# Redesigning a nanobody against ClpS

The target is the ATP-dependent Clp protease adapter protein ClpS, from Gammaproteobacteria.

Target sequence: MSDRKPSQDSDADLVVESARPKTKRPPQFKVVMHNDDYTPMEFVVEVLQGVFGMPRDKAVQVMLTVHTRGKAVAGTYTAQIAETKTAMANDHARAHQHPLLCTMEQA

Starting nanobody (numbered sequentially along the chain): QVQLQESGGGSVQAGGSLRLSCVASGSSSPMNLMDWYRQAPGKQRELVAGIDSDGDTDYGDFVKGRFTISRDNAKNTVYLQMDSLKPEDTAVYYCAAVDLPSPDDYSEYWGHGTQVTVSS

Predicted complex (target, then binder):
């Protein structure tokens, strides 16, 4: 019989308690997906769904943005989460022998 | 076949405004992406603004809040409201549209461009 695990927190749903003076939020980082000539469009959609949690219709729109504009933001997160998402996307692409590249930059 | 028709270009004094329109004819459904690009003489074509079918937008860094893209999916039309125009905005503005009706059926369309001229 296994114990329940704590729920996994998500930084995408920030809740602001406004009982104090306004303060700066932690720095946010964009995970940026870059176009290349070799990674299949459907693989890009699968990464956007699986790593970045997009519904398929949105993943298709973001994939098309990458293809036509050269890059797109796949998500915005705190530094640690952005690092993890970037690594997951890149590692998954390499495991399937695709050159797809994600990078991160401060928002 | 899908065709893009730009309108609304012309000459204006610095500080003025123009509204560009682009109609995608030959399709009964909204395009996945509709974008505005521009090209000035001797420069590379650059993204001005883009909008997807969900209404999510993107802007070139030079826009700095001066331009607003919008779309009317029922009319398959994209608009670019251009305010606080500067002489460096002088260029040919091109409408582009992208559709992926099925996984193997990528289509990209370009208009013929409309001239925008901003004088000092």
């Amino acid at each position: 019989m296994s114990d329940r695990k704590p729920s996994q927190d998500s930084d995408a749903d920030l809740v602001v308690e406004s009982a104090r003076p306004k303060t700066k939020r932690p720095p946010q980082f964009k995970v940026v997906m870059h176009n290349d000539d070799y990674t299949p469009m459907e693989f890009v959609v699968e990464v956007l769904q699986g790593v970045f949690g997009m519904p398929r219709d949105k993943a298709v729109q973001v994939m098309l943005t990458v293809h036509t504009r050269g890059k797109a933001v796949a998500g915005t997160y705190t530094a640690q989460i952005a690092e993890t998402k970037t690594a997951m996307a890149n590692d998954h692409a390499r495991a399937h022998q695709h050159p797809l590249l994600c990078t991160m930059e401060q928002a | 076949q899908v065709q893009l028709q730009e309108s609304g270009g012309g000459s204006v004094q610095a500080g003025g405004s123009l509204r560009l329109s682009c109609v995608a004819s030959g399709s009964s459904s909204p395009m996945n992406l509709m974008d505005w690009y521009r090209q000035a003489p001797g420069k590379q074509r650059e993204l001005v603004a883009g909008i997807d079918s969900d209404g999510d937008t993107d802007y070139g860094d030079f826009v700095k809040g001066r331009f607003t893209i919008s779309r009317d999916n029922a009319k398959n039309t994209v608009y670019l409201q251009m305010d606080s125009l500067k002489p460096e905005d002088t260029a040919v503005y091109y409408c582009a549209a992208v559709d992926l009706p099925s996984p193997d059926d990528y289509s990209e369309y370009w208009g013929h461009g409309t001239q925008v001229t901003v004088s000092s």

Every structure and binding outcome here was computed, not measured.

## Step 1: Y106->F

Y106->F, in the nanobody's CDR3, was strongly disfavored by the calculation. The tyrosine had packed against target M41, L64 and H67, but the variant could not be placed reliably on ClpS. Phenylalanine keeps the ring and drops only the hydroxyl, so those contacts do not explain the loss. The starting design remained the template, the best design so far and the base for the next substitution.

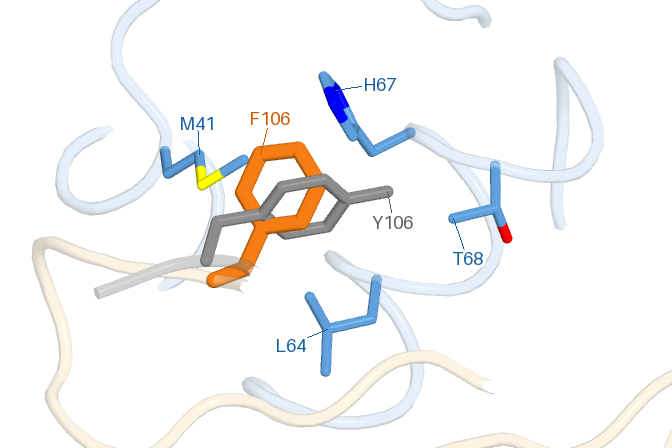
Y106->F laid onto the template's pose near target M41, L64, H67 and T68, with the old side chain gray, the new one orange and target residues blue. Dashes in these pictures mark polar contacts in a single prediction; only those that persist from model to model count as bonds in the text.

## Step 2: D35->Q

With D35->Q in CDR1, predicted affinity was much lower. The aspartate had formed a salt bridge with target R69. Glutamine can hydrogen bond but has no charge, which may be why no dependable binding mode emerged.

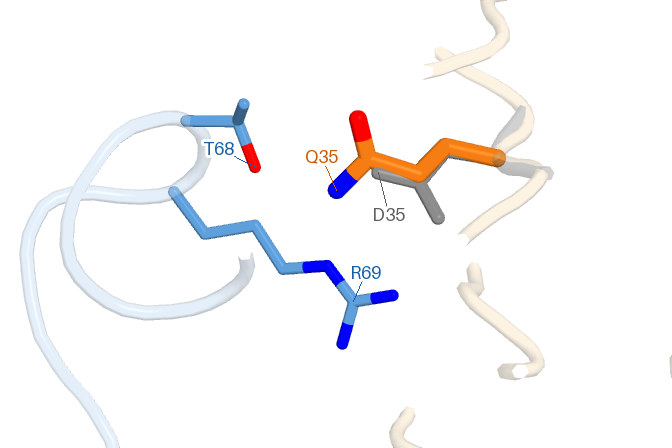
D35->Q laid onto the template's pose, beside target T68 and R69.

## Step 3: D56->Y

D56->Y in CDR2 underperformed in silico. A bulky, neutral ring replaced an acid that had paired with target K58, and the binding geometry became uncertain. Losing that charge pair plausibly contributed.

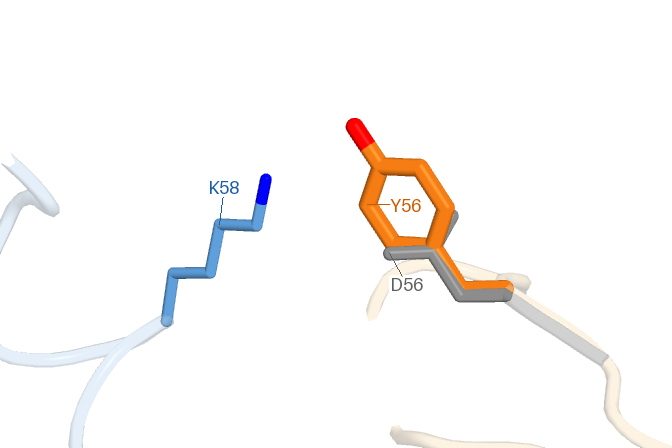
D56->Y beside target K58.

## Step 4: I51->L

I51->L in CDR2 left predicted affinity about the same. Isoleucine had only grazed target R69, whereas the leucine's backbone hydrogen bonded to it.

Elsewhere, nanobody L33 moved from target L64 to T65, D54 paired with target K58, and L100 reached target V60, while nanobody N32 lost its packing on Q61 and L64. The gains and losses apparently cancelled out, and the template kept I51.

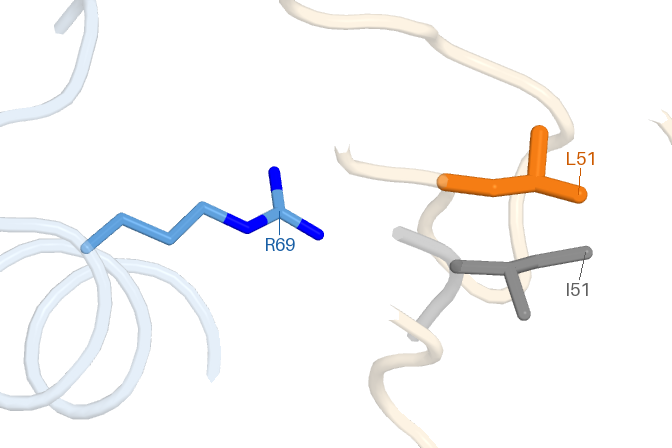
I51->L beside target R69.

## Step 5: G50->Y/D52->N

The CDR2 pair G50->Y/D52->N fell far below the template in the calculation. G50 had lain at the edge of target R69, and D52 had formed a salt bridge with target K58. The variant's placement was unreliable, and crowding by the tyrosine cannot be separated from the loss of the acid.

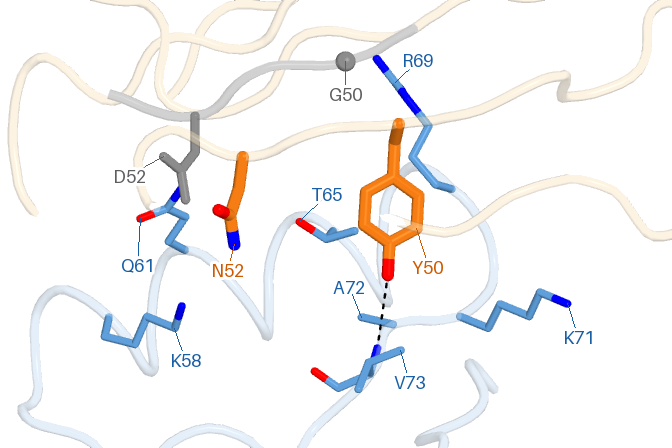
G50->Y/D52->N with target residues including K58, Q61, T65 and R69.

## Step 6: V98->G

Predicted affinity dropped sharply with V98->G in CDR3. Valine had rested on target L64 and T68. Glycine removes that nonpolar surface and makes a loop more flexible, and either effect could explain why the model found no convincing complex.

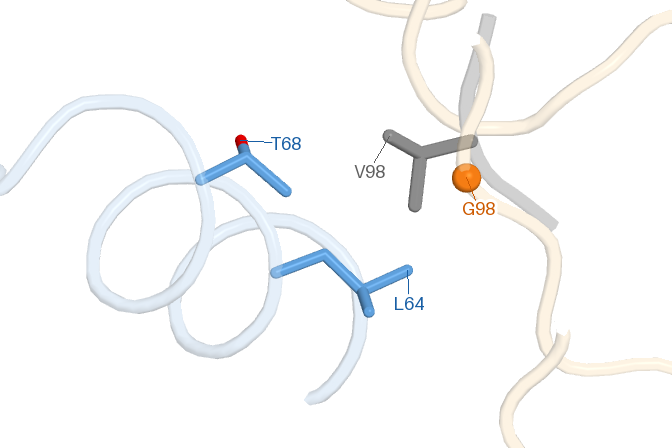
V98->G beside target L64 and T68.

## Step 7: D58->K

D58->K in CDR2 underperformed badly in silico, leaving no trustworthy pose. The aspartate had made only glancing contact with target R69, but a lysine would put a positive charge near that arginine. Repulsion is a reasonable guess.

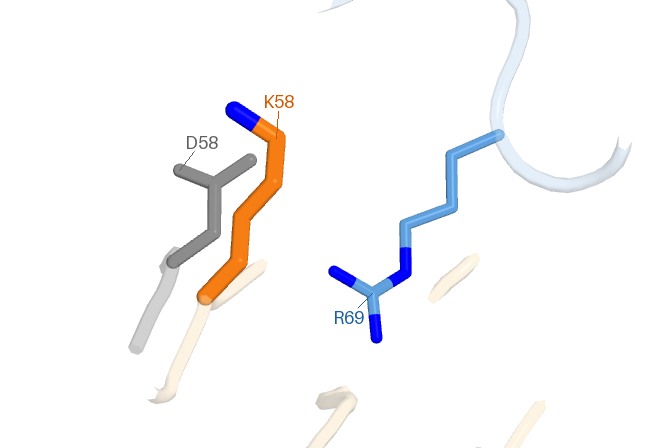
D58->K beside target R69.

## Step 8: L33->M/G50->D

The calculation heavily disfavored L33->M/G50->D, in CDR1 and CDR2. L33 had packed on target L64, and G50 had skirted target R69. An extra acid near an arginine might look helpful, yet the variant had no clear docking position. Aspartate may not fit in glycine's space, or methionine may pack less well than leucine.

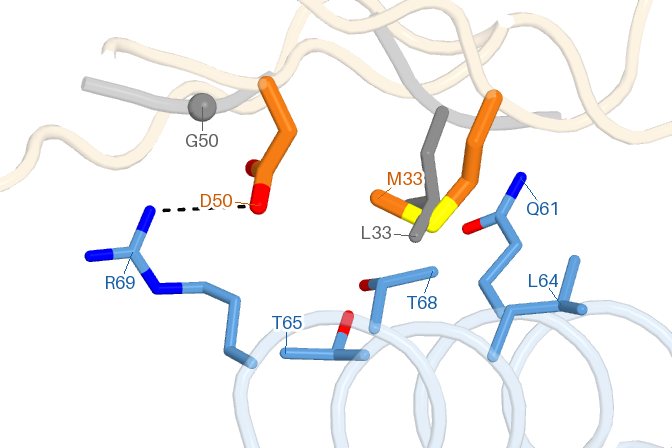
L33->M/G50->D with target Q61, L64, T65, T68 and R69.

## Step 9: N32->G/D58->E

N32->G/D58->E gave much lower predicted affinity. The CDR1 substitution removed a side chain that had leaned on target Q61 and L64, while the CDR2 substitution lengthened the acid near target R69. Without a reliable complex or the single variants, neither can take the blame alone.

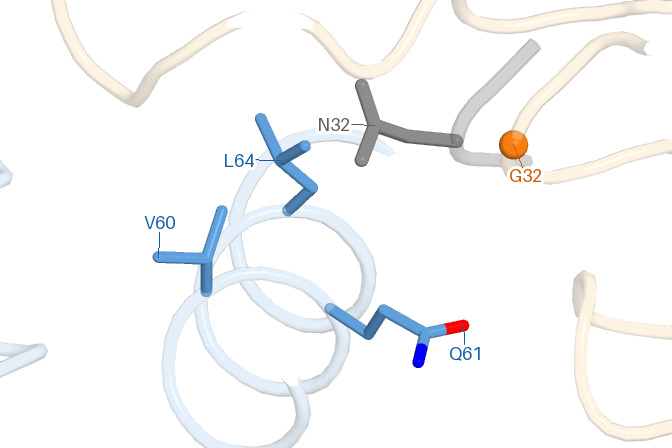
N32->G beside target V60, Q61 and L64.

## Step 10: G50->S/D52->E

G50->S/D52->E also trailed the template by a wide margin in silico, with its pose unresolved. Glutamate kept the charge that D52 had offered target K58, and serine added little bulk near target R69. Every variant that replaced G50 fared poorly, hinting at tight space, but each carried a second substitution.

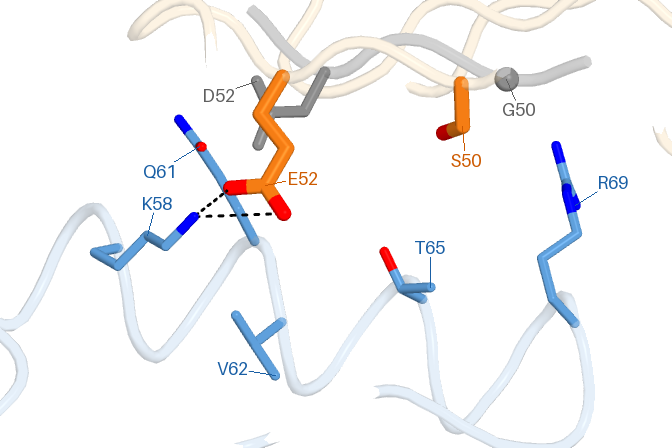
G50->S/D52->E with target K58, Q61, V62, T65 and R69.

## Step 11: Y106->G

Y106->G was strongly disfavored by the calculation. It removed the whole ring that had covered target M41, L64 and H67, and the nanobody no longer docked convincingly. That largely nonpolar patch probably needs a sizeable side chain over it.

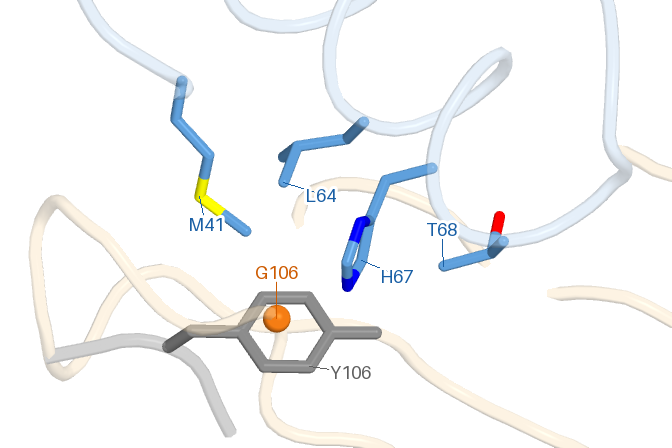
Y106->G laid onto the template's pose, near target M41, L64, H67 and T68.

## Step 12: I51->D/Y106->Q

For I51->D/Y106->Q, predicted affinity was far lower and the binding mode doubtful. A flexible amide replaced the ring on target M41, L64 and H67. Meanwhile, a charge replaced an isoleucine that scarcely met target R69 and may mainly support the nanobody's fold. Either could have done the damage, and the starting design was still the template.

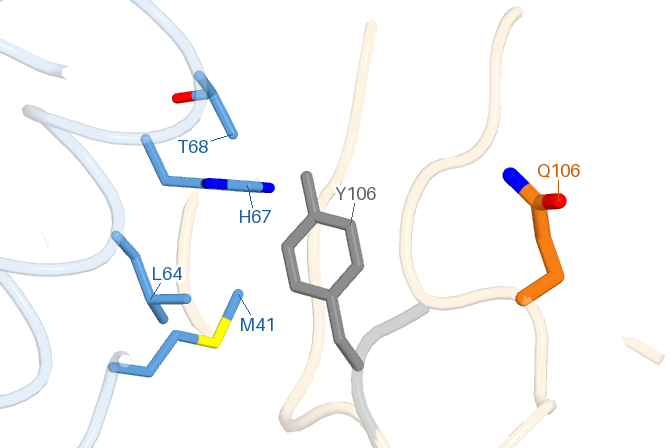
Y106->Q laid onto the template's pose, near target M41, L64, H67 and T68.

## Step 13: L100->M/P103->K

The CDR3 pair L100->M/P103->K outperformed the template in silico. Leucine had packed on target L64, and the longer, more flexible methionine extended that contact to M41 and M63. Proline had made no consistent contact, whereas the lysine lay against target E42, a complementary charge, although no salt bridge was seen.

Broader coverage of the target may explain the gain, but the credit cannot be divided. Both substitutions entered the template.

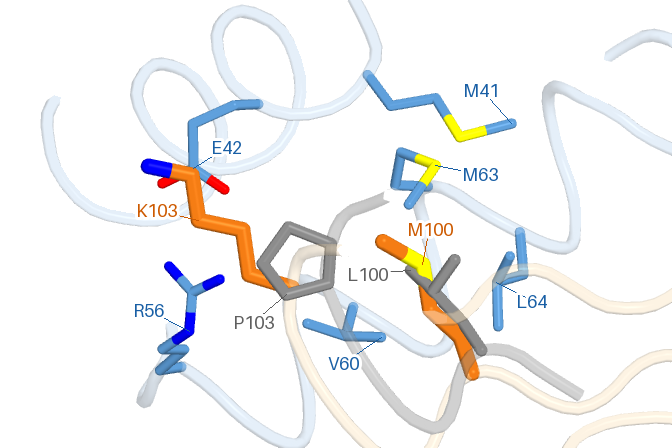
L100->M/P103->K with target M41, E42, R56, V60, M63 and L64.

## Step 14: D52->F

D52->F in CDR2 raised predicted affinity. In this template, D52 no longer paired with target K58 and only brushed Q61 and R69, so there seemed little to lose. Phenylalanine packed on target Q61 and T65, polar residues whose carbon atoms can still support a ring.

Around target Q61, nanobody D56 gained a hydrogen bond, S53 lost one and N32 lost its packing. Nanobody L33 also left target L64. The ring's packing seems to have outweighed these losses, and F52 was carried forward.

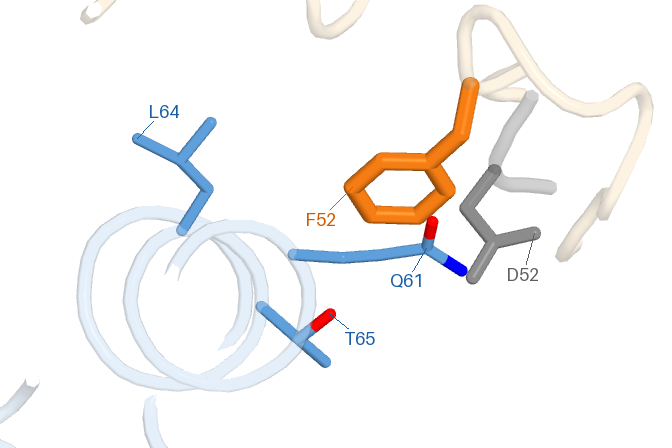
D52->F beside target Q61, L64 and T65.

## Step 15: D58->T

D58->T underperformed severely in silico. By now, nanobody D58 formed a salt bridge with target R69, and threonine offered just a hydrogen bond in its place. Together with the lysine result, this suggests that negative charge matters here, and the failed glutamate pair leaves open whether length matters too. The template kept D58.

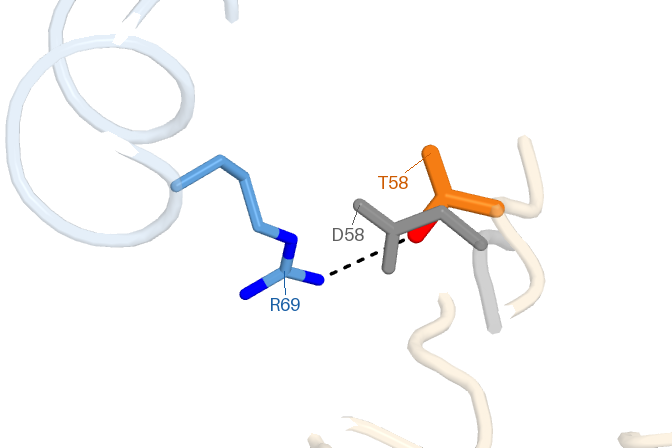
D58->T beside target R69.

## Step 16: D54->S/Y106->F

D54->S/Y106->F was favored by the calculation and became the template. In CDR2, D54 had hardly touched target Q61, while the smaller, neutral serine hydrogen bonded to it. In CDR3, phenylalanine kept the packing on target M41, L64 and H67 but gave up a hydrogen bond that tyrosine made to H67 in the preceding template.

Y106->F alone had fared very poorly in step 1. The reshaped interface may have made it tolerable, or S54 may have offset its cost, so this does not show that phenylalanine beats tyrosine.

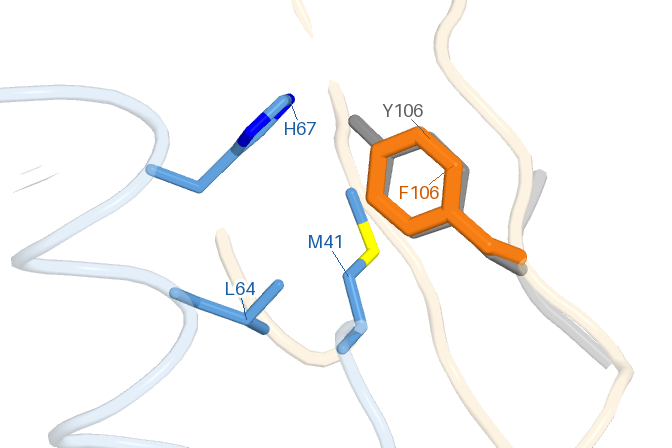
Y106->F beside target M41, L64 and H67.

## What the predictions favor against ClpS

The best design overall came from step 16 and carried D52->F/D54->S/L100->M/P103->K/Y106->F. Its predicted affinity was far higher than the starting design's, and its interface was modelled with confidence.

Final nanobody: QVQLQESGGGSVQAGGSLRLSCVASGSSSPMNLMDWYRQAPGKQRELVAGIFSSGDTDYGDFVKGRFTISRDNAKNTVYLQMDSLKPEDTAVYYCAAVDMPSKDDFSEYWGHGTQVTVSS

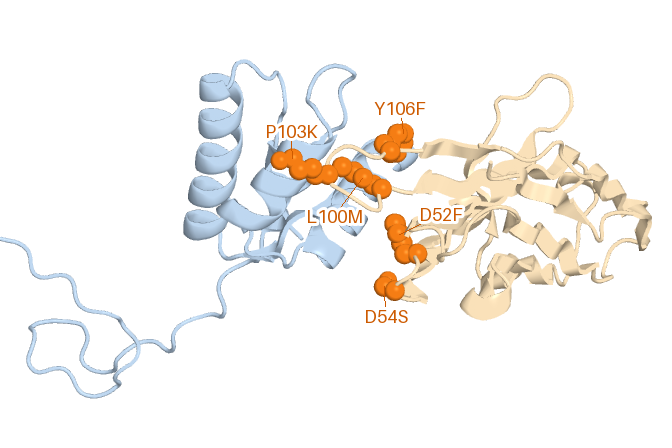
The whole final complex, with ClpS pale blue, the nanobody pale orange and side chains that differ from the start as orange spheres.

The predictions favor nonpolar cover for the helical target surface at M41, M63, L64 and H67. Nanobody V98, M100 and an aromatic ring at 106 supplied it, with N32 also on target L64 and K103 against the neighboring target E42.

At target R69, they favor negative charge from nanobody D35 and D58, with packing from L33 and framework L47. Around target Q61 and T65, they favor a ring at nanobody position 52, alongside hydrogen bonds to Q61 from S54 and D56.

The calculations argue against neutralizing D35, neutralizing or reversing D58, putting tyrosine at 56, or cutting positions 98 and 106 back to glycine. Replacing G50 also looks risky, though it was never tested alone. Finally, a substitution should be judged in its own template, since Y106->F appeared in both a heavily disfavored variant and the best one.